# A nanobody against aminopyrimidine aminohydrolase

The target was aminopyrimidine aminohydrolase from Bacillaceae: MKPSERLYQKAETIWHASFEHPFVQEIGQGTLDERKFRYFMVQDYLYLLDYAKLFAFGVTKADDEATMRQFANLLDGTMNTEMDLHRQYAAKFGITTDELAEAEQAPTTTAYTRYMLHASHNGGLGELMASLVPCAWGYHEIGKRLVEKYPDAVNHPLYGEWVKMYAGEEFAELADWAVNLMDRVMTGKPEADMKRYEEIFLTTSQYELMFWEAAYHQEDWPRFS

The starting nanobody, numbered sequentially along the chain like the target, was: QVQLVESGGGSVQAGGSLRLSCAASGSTSIILSYGWFRQAPGKEREGVAALNKNSGNTYYADSVKGRFTVSLDNAKNTVYLQMNSLKPEDTALYYCAATNSSRYLFDNPNAYRYWGQGTQVTVSA

This is the structural model for those sequences.
């Protein structure tokens, strides 16, 4: 059994819950309140800035030149192209560049990013892959299932681009690369290491579910006066 | 910096073939995918074809599927667009483009950070 198959079997219930979450389902149906999606876009922007740091860790933790180069390229592509695409898409929802620059992480965003950064900083390439793969692989699975269940979702004037992006073969290339690298790195590792990878993979999968929940309710820090 | 230079454009009769070349130079290791776009007079720029550099997977607009083939010579950093069974509707300025983003739609020009200057293709009836 491949490491990715083992990890997916452990996380399958969580990933199913993410797909069935009202936030995700309402994107597919075209019924999601735009205010919830605007909240999500702002928090996802902030999340991606920290997610890009995982690629920087990949450069330092890689054990061959090809893998090191790939992480360096992913970091460059994220910072210099993807973030601009994110700003352009966000603008369709009335989110300004200044608003994104001034935004602060919500509690779930903070917990999710700090967990991934901590696990990756203190671990090796295996812990790093366990941290970053659920996002890339999970989003692709959500995209594919949304198109299957809601074939017209890709035609929605606001959300269709999001669904098409994550269901697309173009994004599958990233997801497949990440899963294949994870399998290579984890193959032959001792059971104690695999248990640690499972914990990280499950925890980041749970944070992804919580990220949907936080966006659906537009979570904010408690106010105390 | 990445520079892209197209060549191979020209005039051809309907039903004919042309092969476009796009030579990439500079920091080409950062390129994830190459794309071909075209712009006919009075129309918006549209995506034609793309190729992922690492996987070799290819993507085509419906209007050219089965007639056009994109390929890459990685050793020369040169991407090709083989255009067969050309139609007058294929008349356009053809651009080579490249992206370093892992989140892109192949036919969305906004996803492509690097662009060539274009090469003209004219298909006579």
């Amino acid at each position: 059994m491949k490491p990715s198959e083992r990890l997916y079997q452990k996380a399958e219930t969580i990933w199913h819950a993410s797909f069935e979450h009202p936030f995700v389902q309402e994107i597919g149906q075209g019924t999601l309140d735009e205010r919830k999606f605007r909240y999500f876009m702002v928090q996802d922007y902030l999340y991606l800035l920290d997610y890009a740091k995982l690629f920087a860790f990949g450069v330092t933790k890689a054990d061959d030149e090809a893998t090191m180069r790939q992480f360096a390229n992913l970091l460059d592509g994220t910072m210099n192209t993807e973030m601009d695409l994110h700003r352009q898409y966000a603008a369709k929802f009335g989110i300004t560049t200044d608003e994104l620059a001034e935004a602060e992480q919500a509690p779930t965003t903070t917990a999710y990013t700090r967990y991934m950064l901590h696990a990756s900083h203190n671990g090796g390439l295996g812990e790093l892959m366990a941290s970053l793969v659920p996002c890339a692989w999970g989003y692709h699975e959500i995209g594919k299932r949304l198109v299957e269940k809601y074939p017209d979702a890709v035609n929605h004037p606001l959300y269709g681009e999001w669904v098409k992006m994550y269901a697309g073969e173009e994004f599958a290339e990233l997801a497949d690369w990440a899963v294949n690298l994870m399998d290579r790195v984890m193959t032959g590792k001792p059971e104690a290491d695999m248990k640690r990878y499972e914990e990280i993979f499950l925890t980041t999968s749970q944070y992804e579910l919580m990220f949907w929940e936080a966006a659906y309710h537009q979570e904010d820090w408690p106010r105390f006066s | 910096q990445v520079q892209l230079v197209e060549s191979g454009g020209g005039s051809v009769q309907a039903g004919g073939s042309l092969r476009l070349s796009c030579a990439a130079s500079g920091s080409t290791s950062i390129i994830l995918s190459y794309g071909w776009f075209r712009q006919a007079p009075g129309k918006e720029r549209e995506g034609v074809a793309a190729l992922n550099k690492n996987s070799g997977n290819t993507y085509y607009a419906d209007s050219v599927k089965g007639r056009f083939t994109v390929s890459l010579d990685n050793a020369k950093n040169t991407v090709y667009l083989q255009m067969n069974s050309l139609k007058p509707e294929d008349t356009a300025l053809y651009y080579c483009a490249a992206t370093n983003s892992s989140r892109y739609l192949f036919d969305n020009p906004n996803a492509y950070r690097y662009w060539g200057q274009g090469t003209q293709v004219t298909v006579s009836a």

Every structure and outcome here came from computer prediction, and none was measured at the bench.

## CDR2 and CDR3 along the target's helices

The first mutant, N57R in the nanobody's CDR2, left the modelled interaction about as strong as before. N57 had hydrogen-bonded to the target's E173 and rested against it. The longer, positively charged arginine formed salt bridges with both E173 and E169. Elsewhere, the binder's R113 picked up a hydrogen bond to the backbone of target N80, while its R103 lost touch with target Y166. Salt bridges on an exposed surface compete with water, which may be why they brought no net gain. The starting design remained the running best.

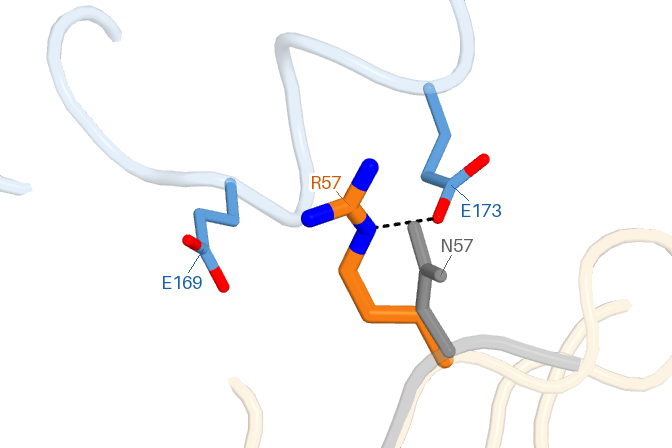
N57R beside the target's E169 and E173, with the old side chain in gray, the new one in orange and target residues in blue. Here and below, any dashes link polar atoms that lie close in one sampled model; the text counts only contacts that most of the models share.

With S101Y, in CDR3, the modelled interaction became much weaker. The small serine had sat against the target's T81, and with tyrosine in its place no reliable binding pose emerged. A plausible inference is that the loop ran too close to the target's helix here to admit an aromatic ring. The serine stayed.

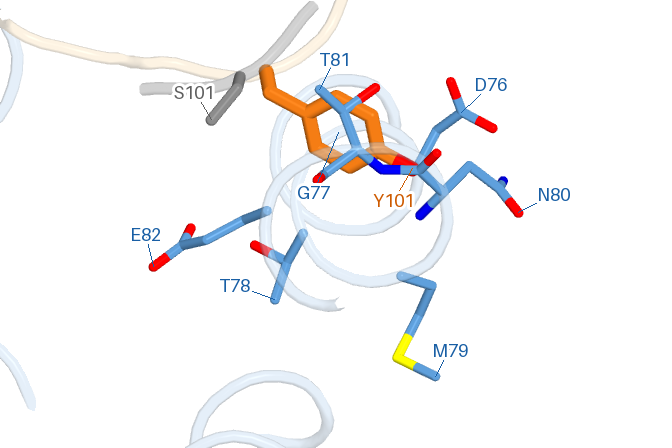
The S101Y mutant laid onto the earlier design's pose, with target residues D76 through E82.

The double mutant L105G/N110A, also in CDR3, sharply weakened the modelled interaction. L105 had lain against the target's K164 and M165, where leucine could meet the hydrocarbon stem of lysine and the greasy methionine side chain. N110 had made a hydrogen bond with target Q88. The substitutions stripped away both the nonpolar side chain and the amide, and the nanobody could no longer be placed with confidence. Either loss might have been responsible, and neither substitution was kept.

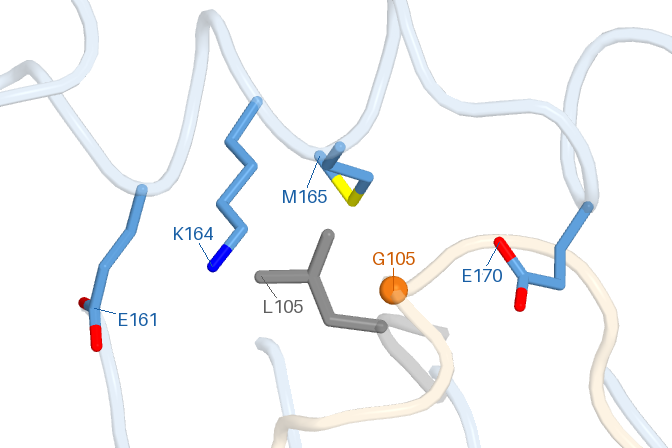
L105G with the target's E161, K164, M165 and E170.

R113S, near the end of CDR3, made little difference to the modelled interaction. The arginine had leaned on the target's N80, whereas the serine hydrogen-bonded to neighbouring T81. The contact between binder R103 and target Y166 also disappeared. One modest contact seemed to have been traded for another, and the starting design was still the running best.

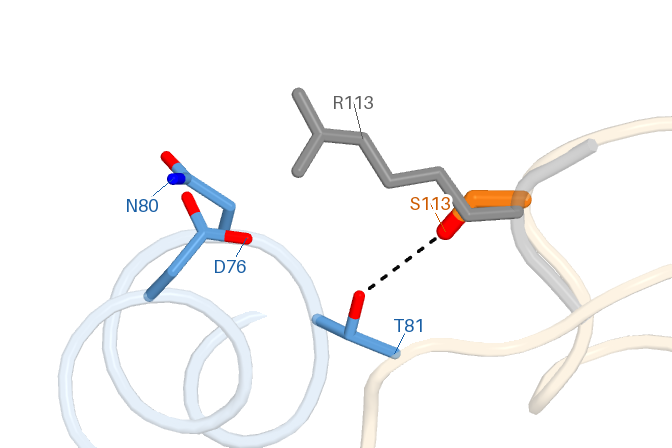
R113S near the target's D76, N80 and T81.

## CDR1 and the surfaces around N73, E173 and L174

I30S, in CDR1, strengthened the modelled interaction. The isoleucine had only grazed the target's N73 and D76, and the serine just brushed N73. Farther away, the binder's N110 now nestled against target Q88. These small shifts did not clearly explain the gain, although a serine may be more comfortable than a branched hydrophobic residue beside an amide and a carboxylate. This mutant became the running best, and I30S was carried forward.

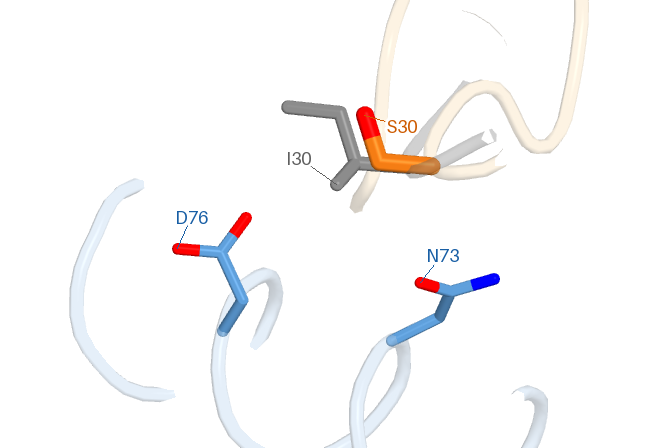
I30S next to the target's N73 and D76.

The modelled interaction grew far weaker with Y59N, in CDR2. The tyrosine had stretched across the target's E169 and E170 and hydrogen-bonded to E173. With asparagine there, the prediction settled on no dependable arrangement of the two proteins. Asparagine can also form hydrogen bonds, but it was probably too short to reach this cluster of glutamates. The running best kept its tyrosine.

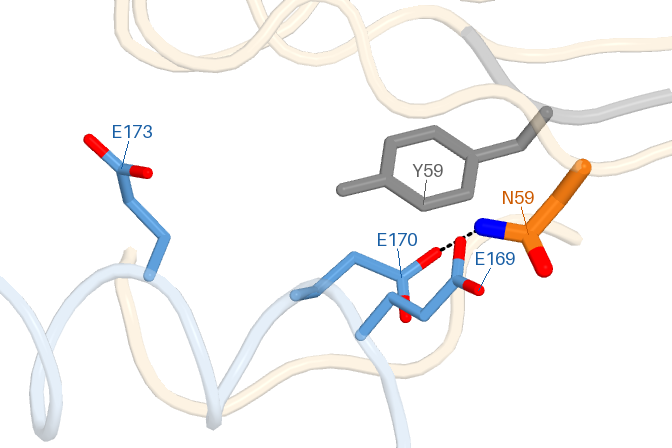
Y59N facing the target's E169, E170 and E173.

Back in CDR1, S29Y left the strength of the modelled interaction essentially unchanged. S29 had hydrogen-bonded to the target's N73 through its backbone, so the bond survived the change of side chain. The tyrosine also lay against target R69. Aromatic rings often pair well with arginine, but this contact brought no evident benefit, and the substitution was set aside.

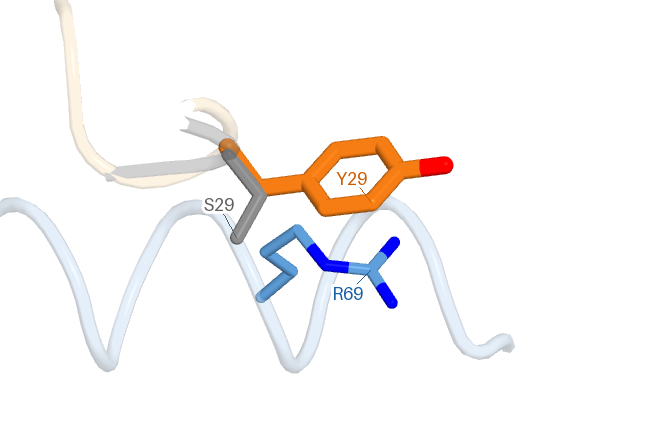
S29Y alongside the target's R69.

S102I, in CDR3, made the modelled interaction weaker. The serine had touched the target's L174, and the isoleucine reached F55 and L74 as well. A hydrophobic side chain among hydrophobic neighbours looks like a good match, so the contacts alone did not account for the result. Isoleucine branches close to the backbone and may have crowded the site or strained the loop. S102 was retained.

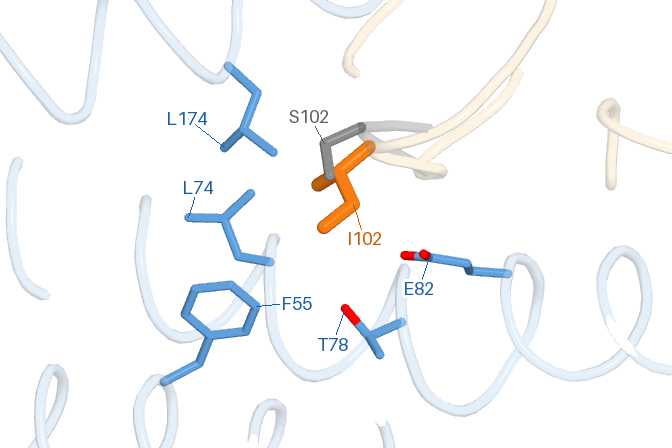
S102I among the target's F55, L74, T78, E82 and L174.

Combining S30Q in CDR1 with S55I in CDR2 gave a much weaker modelled interaction. Like the serine before it, Q30 made only glancing contact with the target, now at D76 as well as N73. S55 had donated a hydrogen bond to target E173, whereas isoleucine could only press against that residue. The binder's N52 gained a hydrogen bond to E173, and its N57 no longer rested on it. A nonpolar group beside a carboxylate could have been costly, but so could renewed bulk at position 30, and this mutant could not separate the two. Both serines stayed.

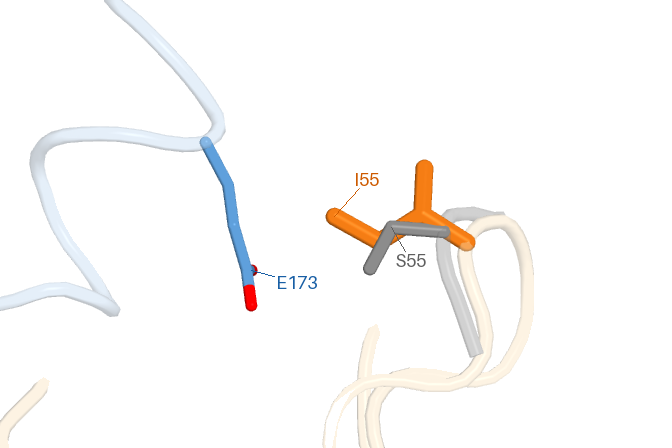
S55I against the target's E173.

## The loops facing E82 and E170

Y104L, in CDR3, caused a steep drop in the strength of the modelled interaction. The tyrosine had lain against the target's E170, and the leucine mutant yielded no convincing pose. Leucine preserved hydrophobic character but gave up the flat ring and its hydroxyl, so the particular shape and polarity of tyrosine probably mattered. The running best still carried I30S alone.

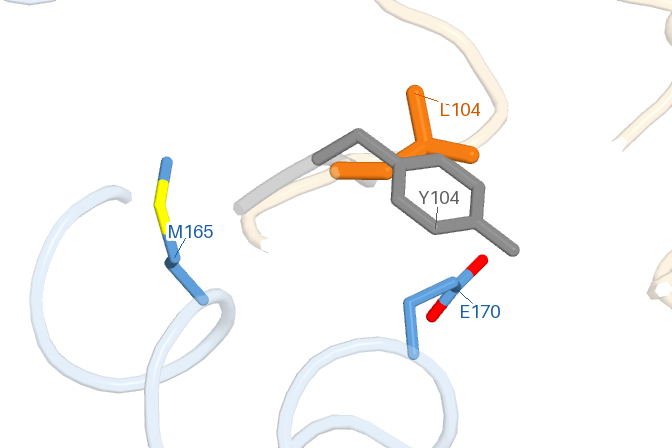
Y104L near the target's M165 and E170.

The modelled interaction became stronger with N57R/S101G, which paired a CDR2 substitution with one in CDR3. In place of the asparagine's hydrogen bond to target E173, R57 formed a salt bridge with it, and also lay along E169 and hydrogen-bonded to that residue's backbone. Where S101 had pressed on target T81, glycine only skimmed G77, T81 and E82. Next door, the backbone of binder S102 gained a hydrogen bond to E82.

Removing the side chain at 101 may have let the loop settle against the helix, a reading consistent with the poor showing of tyrosine there. N57R alone had been neutral, but that was before I30S, and S101G was never tried alone, so the gain could be assigned only to the pair. Both substitutions joined I30S in the new running best.

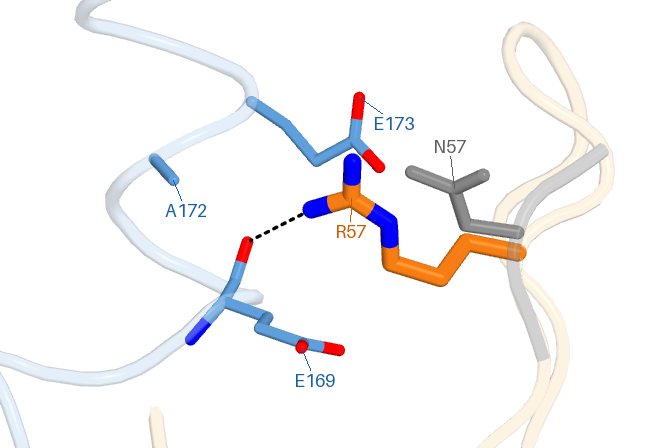
N57R with the target's E169, A172 and E173.

R103L, in CDR3, left the modelled interaction far weaker. The arginine had fitted against the target's E82, M165 and F171, with a backbone hydrogen bond to E82. Leucine made none of these contacts and lay against E170 instead, while the binder's N100 came away from target G77. Arginine offers a long hydrocarbon stem for nonpolar neighbours and a positive tip for an acidic one, and leucine apparently could not fill both roles. The substitution was dropped.

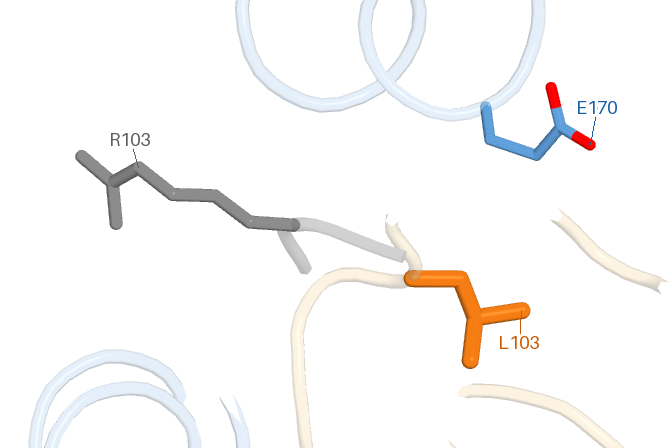
R103L and the target's E170, with the old binder laid onto the new pose.

In CDR2, Y59K produced a stronger modelled interaction. The tyrosine had rested on the target's E169 and E170, and the lysine replaced that with a salt bridge to E170. The gain came even though binder R57 no longer lay along E169 and binder A111 lost contact with target L85. Taken with Y59N, this suggested that position 59 needed a long side chain to reach the glutamates, and that a positive charge at its end suited them better than a ring. Y59K was added to the running best.

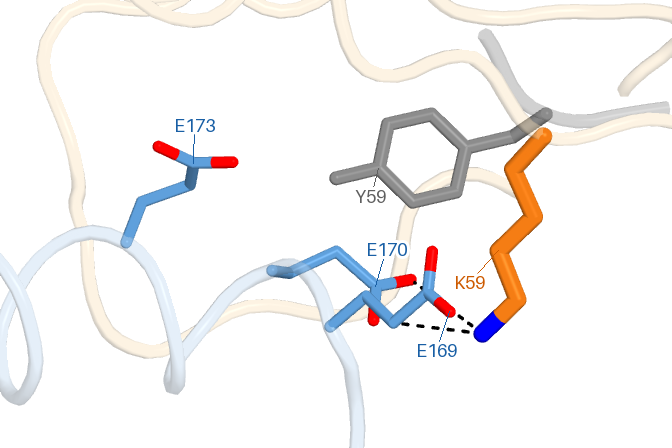
Y59K opposite the target's E169, E170 and E173.

Y104W weakened the modelled interaction, though less severely than leucine had at the same CDR3 position. Tryptophan lay against the target's E170 as tyrosine had, but the surrounding contacts shifted. The binder's S33 and N52 gained hydrogen bonds to E170, and its N54 gained one to E173. Meanwhile, binder S29 lost its backbone bond to target N73, and N52 and S55 lost their contacts with E173. An aromatic ring seemed to preserve part of what this site needed, with the larger one fitting less well. Tyrosine was kept.

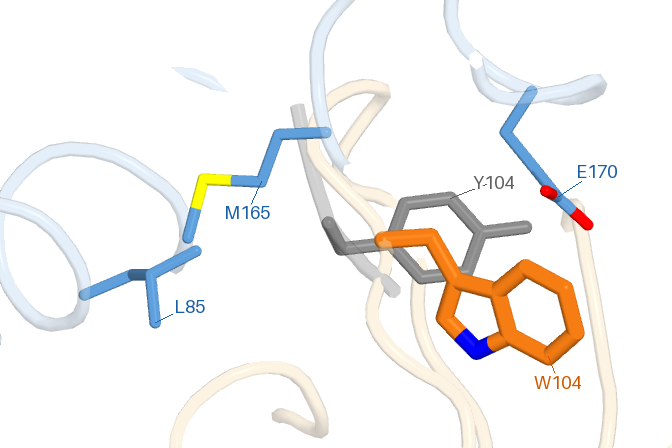
Y104W with the target's L85, M165 and E170.

R103L was then made on the running best that included Y59K, and the modelled interaction was again much weaker. In this background, R103 had formed a salt bridge with the target's E82, besides its backbone hydrogen bond and its close fit against E82, M165 and F171. This time the leucine mutant had no trustworthy pose at all. A large loss in both backgrounds supported the view that R103 anchored CDR3, and the arginine stayed.

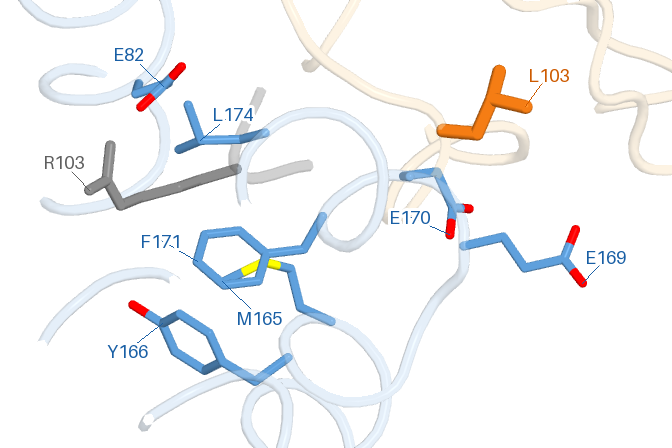
The R103L mutant laid onto the earlier design's pose, with target residues including E82, M165 and F171.

With L105F, in CDR3, the modelled interaction held about steady. Leucine had touched the target's K164 and M165, and phenylalanine kept K164 while exchanging M165 for E161. The binder's S33 gained a hydrogen bond and close contact with target E170, and its N52 moved from E173 to E169. The hydrogen bonds from binder S29 to target N73 and from binder S55 to target E173 were lost. The same losses had accompanied Y104W, so they were unlikely to be the whole explanation for that mutant's decline. Position 105 appeared to accept either large nonpolar side chain, and the running best was unchanged.

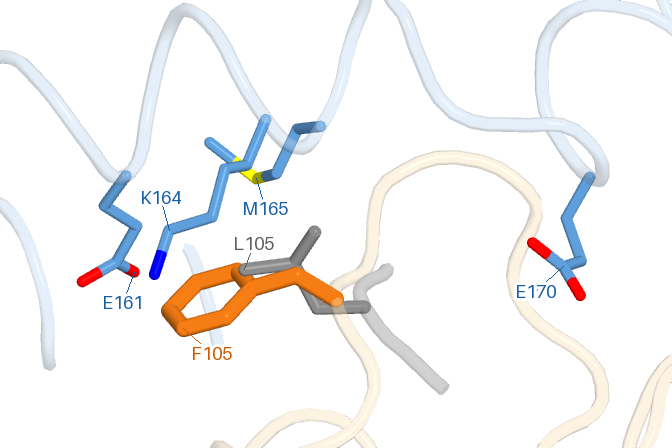
L105F beside the target's E161, K164, M165 and E170.

## The interface as a whole

The best design overall was I30S/N57R/Y59K/S101G, with a confidently predicted interface and a modelled interaction far stronger than that of the starting nanobody.

Its sequence was: QVQLVESGGGSVQAGGSLRLSCAASGSTSSILSYGWFRQAPGKEREGVAALNKNSGRTKYADSVKGRFTVSLDNAKNTVYLQMNSLKPEDTALYYCAATNGSRYLFDNPNAYRYWGQGTQVTVSA

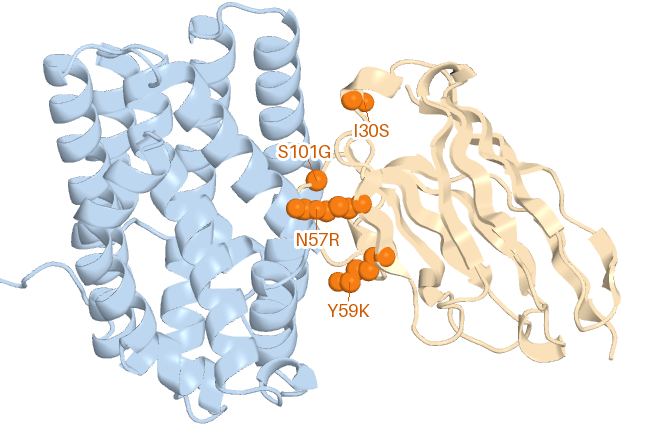
The whole final complex, with the target in pale blue, the binder in pale orange and the side chains that differ from the start as orange spheres.

Against this largely acidic, helical surface, the predictions favored long, positively charged side chains at particular positions. The clearest was the binder's R103, which paired with target E82 while lying against M165 and F171. In CDR2, K59 met target E170, and R57 met E173 and D176, although R57 helped only as part of a pair. Charge was not rewarded everywhere: binder R113 ended up in a salt bridge with target D76, yet serine had served about as well earlier.

The predictions also favored tyrosine at binder position 104, against target E170, and accepted leucine or phenylalanine at 105, against K164. Small residues were preferred at 30, 101 and 102, with serine, glycine and serine in the best design. Around them, binder N100 hydrogen-bonded to target D76 and T81, S55 to E173, N110 to Q88, and the backbone of F106 to E170, though none of these was tested on its own.

The modelled interaction suffered from added bulk at 101 or 102, a short side chain at 59, leucine at 103, and leucine or tryptophan at 104. It also suffered from the pairs L105G/N110A and S30Q/S55I. Overall, the predictions favored a compact stretch of CDR3 against the target's helix and side chains long enough to reach its glutamates, while extra contacts alone were no assurance of a gain.